Engineer: How does a nanobody grip a surface where acidic loops lie beside exposed backbone and hydrophobic side chains? That is the problem at this site on a colicin E3-like ribonuclease domain-containing protein from Mycobacteriales.

The target sequence is: MTYTPLPRDSPFLAGLERVSRNGGPHRFRDDDYIYEYDPTHGGELEIYNRQGYHRGVANVMTGEVIKPAVKGRRIDV

The starting nanobody is: QVQLVESGGGLVQAGGSLRLSCAASGFISSSAARYWYRQAPGKEREWVAAISGSSGNTEYADSVKGRFTISRDNAKNTVYLQMNSLKPEDTAVYYCYVSRLRPYWGQGTQVTVSA

Co-folded model of the target and the binder:
Amino acid sequence: MTYTPLPRDSPFLAGLERVSRNGGPHRFRDDDYIYEYDPTHGGELEIYNRQGYHRGVANVMTGEVIKPAVKGRRIDV
Amino acid sequence: QVQLVESGGGLVQAGGSLRLSCAASGFISSSAARYWYRQAPGKEREWVAAISGSSGNTEYADSVKGRFTISRDNAKNTVYLQMNSLKPEDTAVYYCYVSRLRPYWGQGTQVTVSA
Repeated sequence: MTYTPLPRDSPFLAGLERVSRNGGPHRFRDDDYIYEYDPTHGGELEIYNRQGYHRGVANVMTGEVIKPAVKGRRIDV
Repeated sequence: QVQLVESGGGLVQAGGSLRLSCAASGFISSSAARYWYRQAPGKEREWVAAISGSSGNTEYADSVKGRFTISRDNAKNTVYLQMNSLKPEDTAVYYCYVSRLRPYWGQGTQVTVSA
């Protein structure tokens, strides 16, 4: 399992707000979505709507969805 | 369908200034983060600047910090790139970009900076 640290130079993340958290994955947001960084699989962004339901997995550098939503995958909002 | 249209490119001498605009049409949240990229001949497209939707926070590539300023006018759904102290190495096609689960790119506007 490859661990990939949060990239410091992601153009897409540069447009998002970092969410302060006490533990857990790195989290970012814009007005529509919440993004959590997953350092496995070469580094990916999990996208959730504002209600915490999964909407897809994105390329961390571009924000483009590369995998579909996983039913039942959720986060606390 | 979302369309992004860049304008304001042109020929300018080194040390000069240009202001680019990117108007969005179609359904896009006026609060979406907006981005500028550029691509010089024979090079890969590179990120230039970002502006967040909710807070208006800005970020810049190191190569343009202090010289370029991104801004937005949400009423017009338009972002701007003010480019000052232009150098020949800034010569490129400039693209605006937005992602809302899928990528949307403009067609680009040419900026040419002569020595």

Analyst: Every structure and binding change here is computed, with no measurement to confirm it. Numbering is sequential along each chain rather than by an antibody scheme. The best design so far serves as the template.

Engineer: Is the effect of Y97R/P103E on affinity positive, negative or null?

Analyst: Strongly negative, by prediction. In CDR3, Y97 hydrogen-bonds to the backbone of target T62, and P103 rests against target E64. The mutant has no reliable docking. Glutamate beside E64 may be repelled, but either mutation could be responsible.

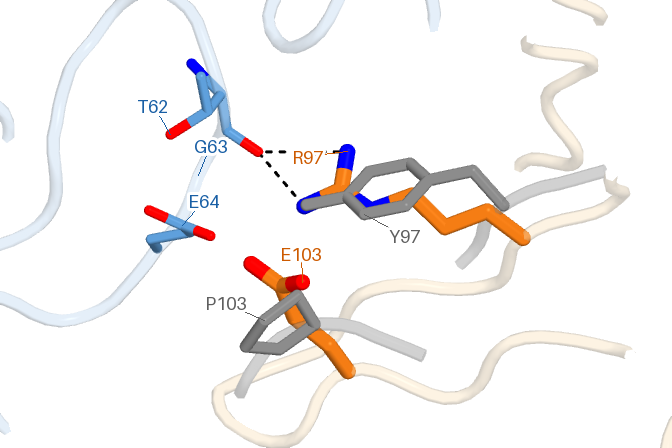
P103E and Y97R near target T62, G63 and E64, with old side chains gray, new ones orange and target residues blue. Here and below, any dashes link polar atoms that lie close in one sampled model; only those that persist from model to model count as bonds in the text.

Engineer: Would S55T/S99R be a step backward?

Analyst: Yes, a large predicted one. S55 in CDR2 hydrogen-bonds to target E17, while S99 in CDR3 touches target F12 and bonds to the G63 backbone. No convincing complex remains. Arginine may be too bulky there, though it isn't tested alone.

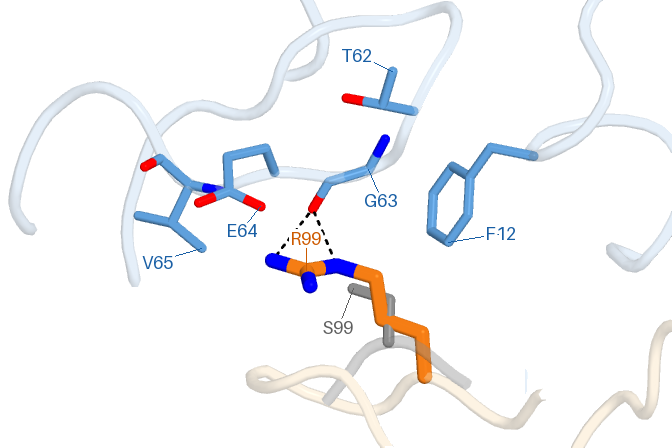
S99R with target F12 and T62 through V65.

Engineer: How does Y35K stack up against the template?

Analyst: Far behind in predicted binding. The binder's Y35, in CDR1, covers target P11, F12 and G15 and hydrogen-bonds to the F12 backbone. Lysine yields no dependable pose, plausibly because a flexible, charged chain cannot replace that ring.

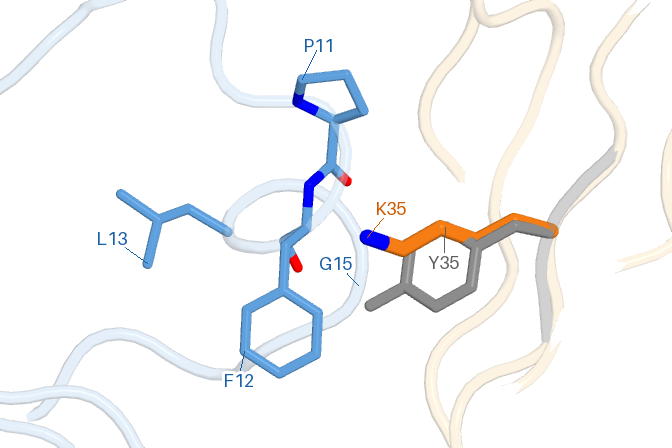
Y35K, laid onto the earlier design's pose, with target P11, F12, L13 and G15.

Engineer: Does R100Q favour or disfavour binding?

Analyst: It heavily disfavours predicted binding. R100 in CDR3 forms salt bridges with target D30 and D32. With neutral glutamine the binder's placement becomes uncertain, suggesting that the charge pairing anchors it.

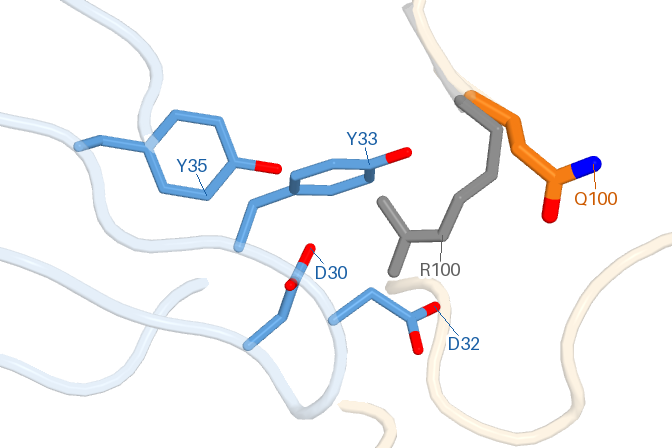
R100Q with target D30, D32, Y33 and Y35.

Engineer: How does N57R/P103V alter the interaction?

Analyst: It is predicted to enhance it, and this design becomes the template. N57 in CDR2 has no stable contact, whereas arginine reaches a salt bridge with target E17 and hydrogen-bonds to the A14 and L16 backbone. V103 lies against target E64, as proline does. The new bonds are suggestive, but the mutations share the credit.

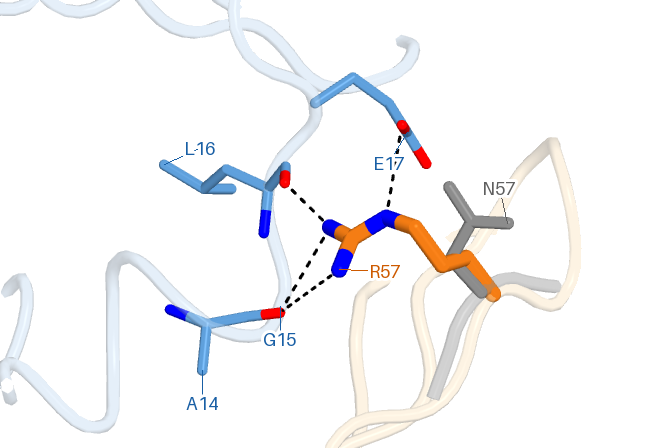
N57R with target A14, G15, L16 and E17.

Engineer: If the template acquires S31R/Y97W, which way does binding move?

Analyst: Probably nowhere; the prediction is flat, so the template stays. In CDR1, R31 swaps serine's hydrogen bond to target D31 for a salt bridge. W97 gives up the T62 backbone bond to pack against target F12 and T62, and S99 loses its bond to target G63. Gains and losses may cancel.

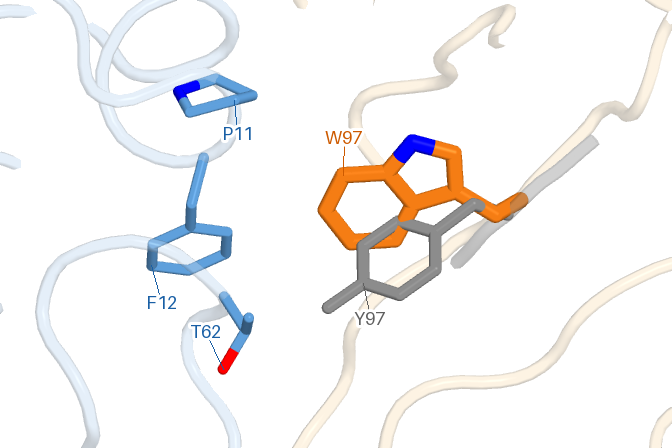
Y97W with target P11, F12 and T62.

Engineer: What is the effect of Y35N on affinity?

Analyst: Sharply negative in the prediction, with no trustworthy pose. Asparagine can hydrogen-bond, but is probably too short to reproduce tyrosine's bond to the target F12 backbone or its cover of F12 and G15.

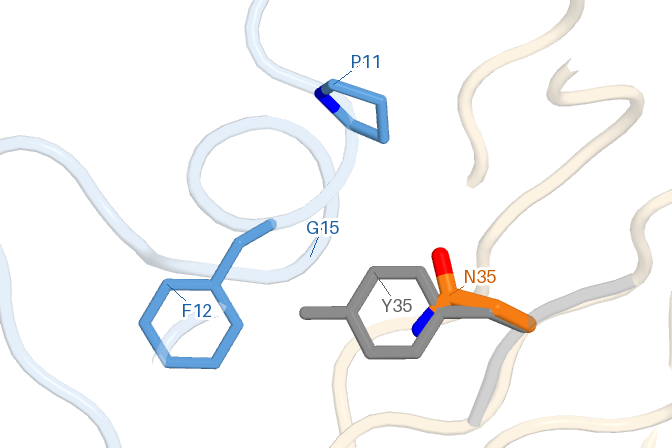
Y35N, laid onto the earlier design's pose, with target P11, F12 and G15.

Engineer: Would Y97G/L101M set the binder back?

Analyst: Yes, predicted binding worsens. Glycine forfeits the bond to target T62, and S99 loses its bond to G63. M101 in CDR3 keeps leucine's packing on target Y33, I47 and V65 and its backbone pairing with V65, but drops R55. Either mutation could account for the decline.

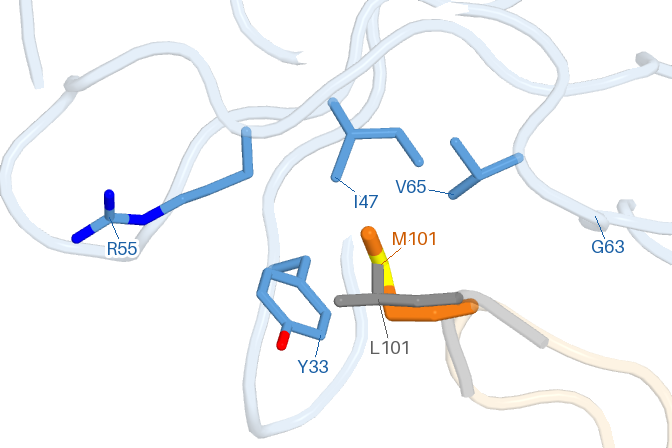
L101M with target Y33, I47, R55, G63 and V65.

Engineer: How does A33I/Y97L compare with the template?

Analyst: Far behind, as modelled, and without a credible docking. A33 in CDR1 sits against target G15, where branched isoleucine may not fit. Leucine also lacks tyrosine's hydroxyl for target T62, so the cause is unresolved.

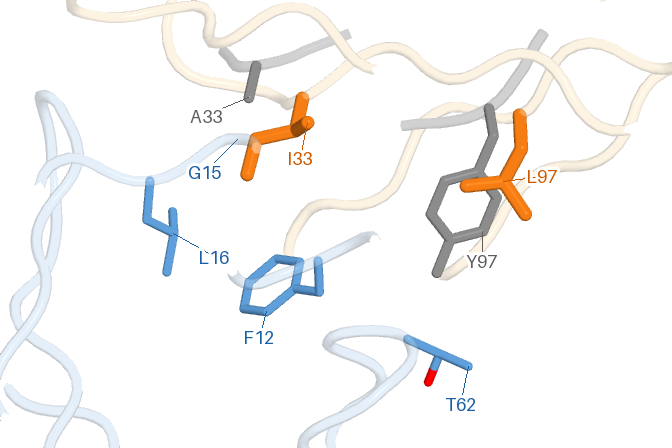
A33I and Y97L with target F12, G15, L16 and T62.

Engineer: Does A33P help or hinder binding?

Analyst: It greatly helps predicted binding and joins the template. Proline keeps alanine's contact with target G15 and adds D30. The binder's S54 backbone now bonds to target D31, and R100 to the target's Y35. The compact ring may fill space while steadying CDR1.

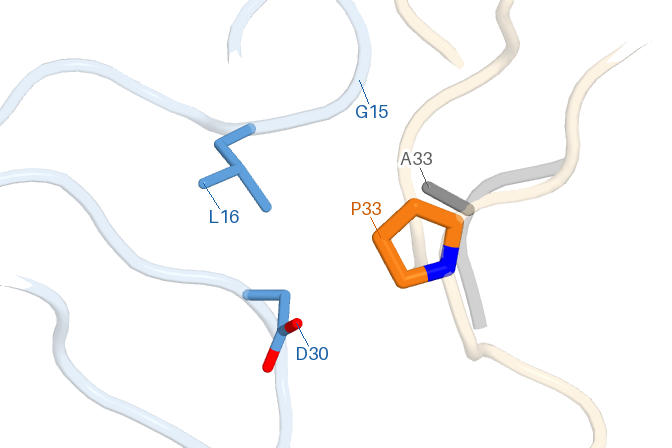
A33P with target G15, L16 and D30.

Engineer: What does Y97H do to the interaction?

Analyst: It diminishes it, by prediction. Histidine loses the T62 backbone bond and finds no lasting contact, presumably lacking tyrosine's reach. S99 picks up a bond to T62 and R100 packs against target D32, but R100 loses its bond to the target's Y35.

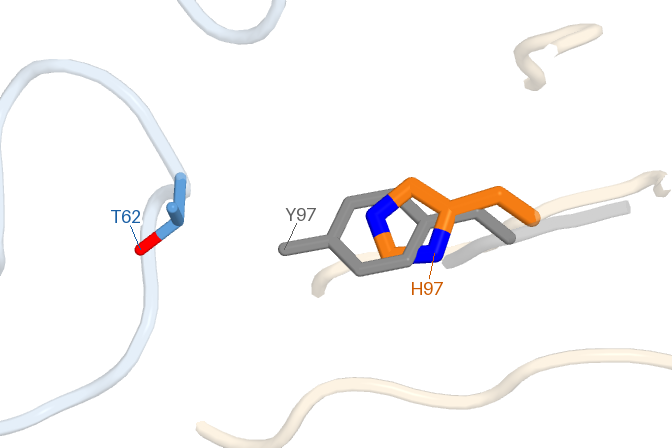
Y97H with target T62.

Engineer: Suppose the template acquires S52T. Where does binding go?

Analyst: It is expected to stay flat, so serine remains. This CDR2 position keeps its hydrogen bond to target E17, and threonine adds packing on G15 and E17. R57 loses its bond to the target A14 backbone, perhaps offsetting that.

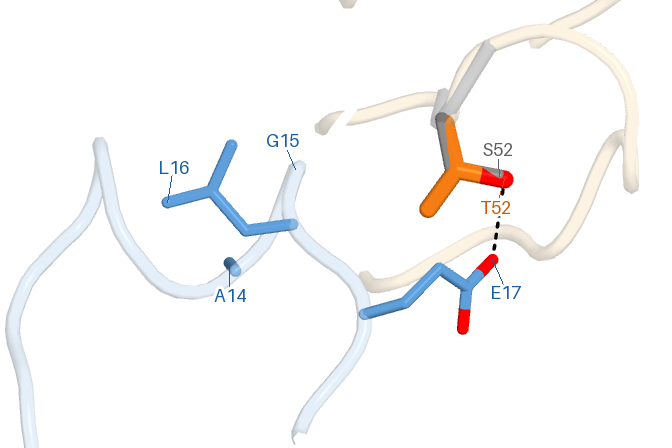
S52T with target A14, G15, L16 and E17.

Engineer: Is G53L/Y97W positive, negative or null for affinity?

Analyst: Strongly negative, as computed. G53 in CDR2 grazes target G15 and D31; leucine makes no consistent contact. W97 again trades its hydrogen bond for packing on F12 and T62. Despite some new contacts elsewhere, the binder's P33, S54 and S99 lose links to target D30, D31 and G63, respectively. Tryptophan's earlier neutral showing casts suspicion on leucine, but both partner mutation and template differ.

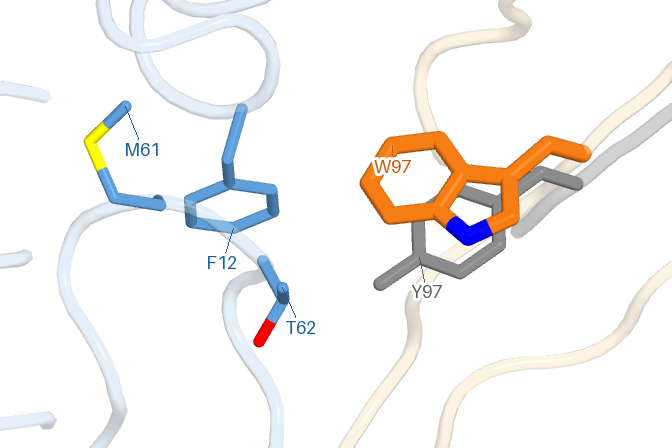
Y97W with target F12, M61 and T62.

Engineer: Would S54M/S99E be a step backward?

Analyst: Yes, predicted binding weakens. M54 in CDR2 replaces hydrogen bonds to target D31 with packing on E17 and R29 through D31. E99 still touches target G63 but loses that hydrogen bond and the F12 contact, and L101's backbone pairing with target V65 breaks. Glutamate may crowd CDR3, though methionine could contribute.

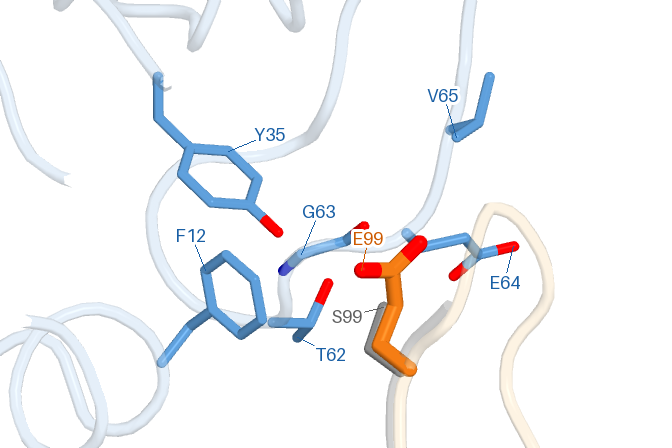
S99E with target F12, Y35 and T62 through V65.

Engineer: How does S99A measure up against the template?

Analyst: Ahead in predicted binding, so it is carried forward. Alanine keeps the packing on target F12 and G63 while losing the G63 hydrogen bond. Perhaps that bond doesn't repay the cost of stripping water from serine's hydroxyl.

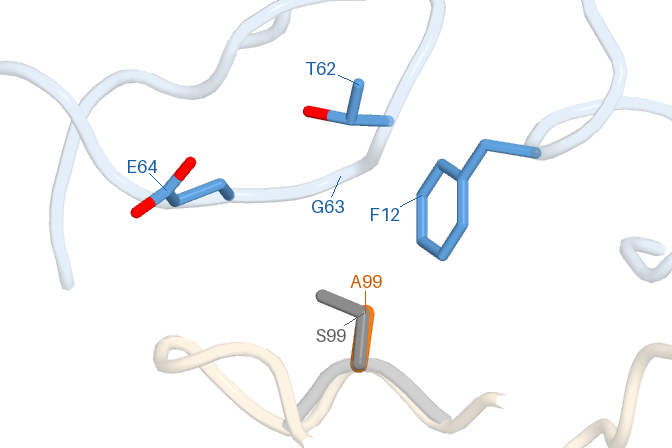
S99A with target F12, T62, G63 and E64.

Engineer: Does S29L favour or disfavour binding?

Analyst: Neither, by prediction, and it isn't kept. S29 in CDR1 only brushes target D32, and leucine finds no regular partner. S31 shifts its hydrogen bond from target D31 to D32 while packing on D31. Position 29 appears peripheral.

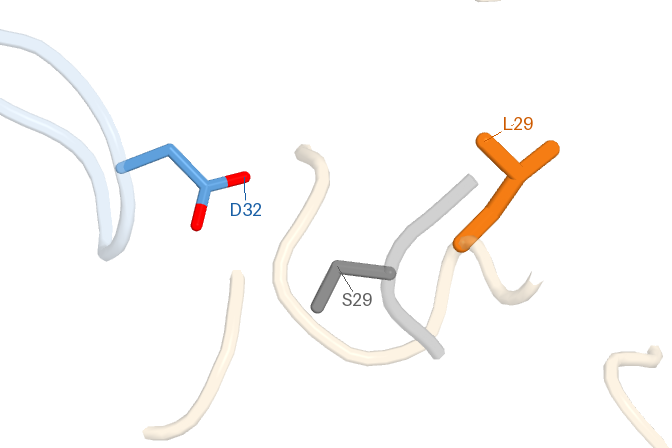
S29L with target D32.

Engineer: How does S54R alter the interaction?

Analyst: It leaves predicted binding about the same, so serine stays. The hydrogen bond to target D31 gives way to a glancing contact, with no salt bridge. Nearby opposite charges evidently need not pair.

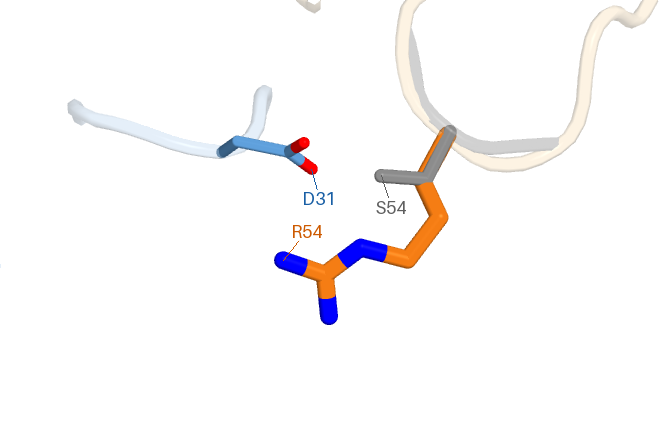
S54R with target D31.

Engineer: Which design is best overall?

Analyst: The one carrying A33P/N57R/S99A/P103V, with a confidently modelled interface and predicted binding far ahead of the start.

Its sequence is: QVQLVESGGGLVQAGGSLRLSCAASGFISSSAPRYWYRQAPGKEREWVAAISGSSGRTEYADSVKGRFTISRDNAKNTVYLQMNSLKPEDTAVYYCYVARLRVYWGQGTQVTVSA

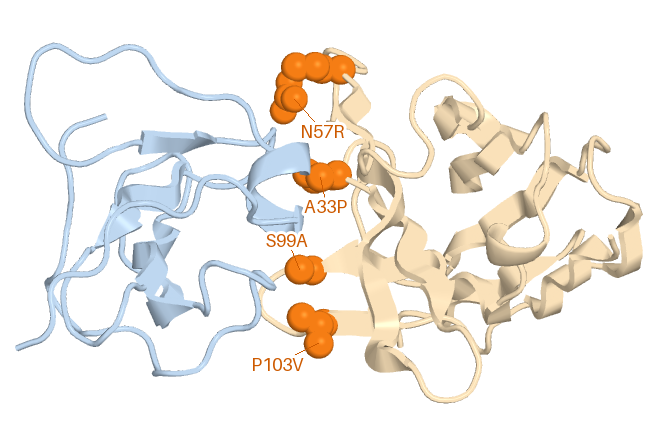
The final complex, with the target pale blue, the binder pale orange and side chains that differ from the start as orange spheres.

Engineer: What does this target want from a binder?

Analyst: The predictions favour tyrosine at binder position 35 over the target's P11–G15 helix, beside framework W47, and arginine at 100 between target D30 and D32. They favour compact residues in close quarters: proline at 33 and alanine at 99. Tyrosine at 97 reaches the target T62 backbone, while L101 covers target Y33, I47 and V65. R57, supported only together with V103, joins binder S52 and S55 around target E17.

They argue against replacing the binder's Y35 or R100 or shortening Y97 and, less certainly, against bulk at 53 or long, charged side chains at 99. Extra arginines near target D31 bring no clear predicted gain, so positive charge seems useful only where it is well placed.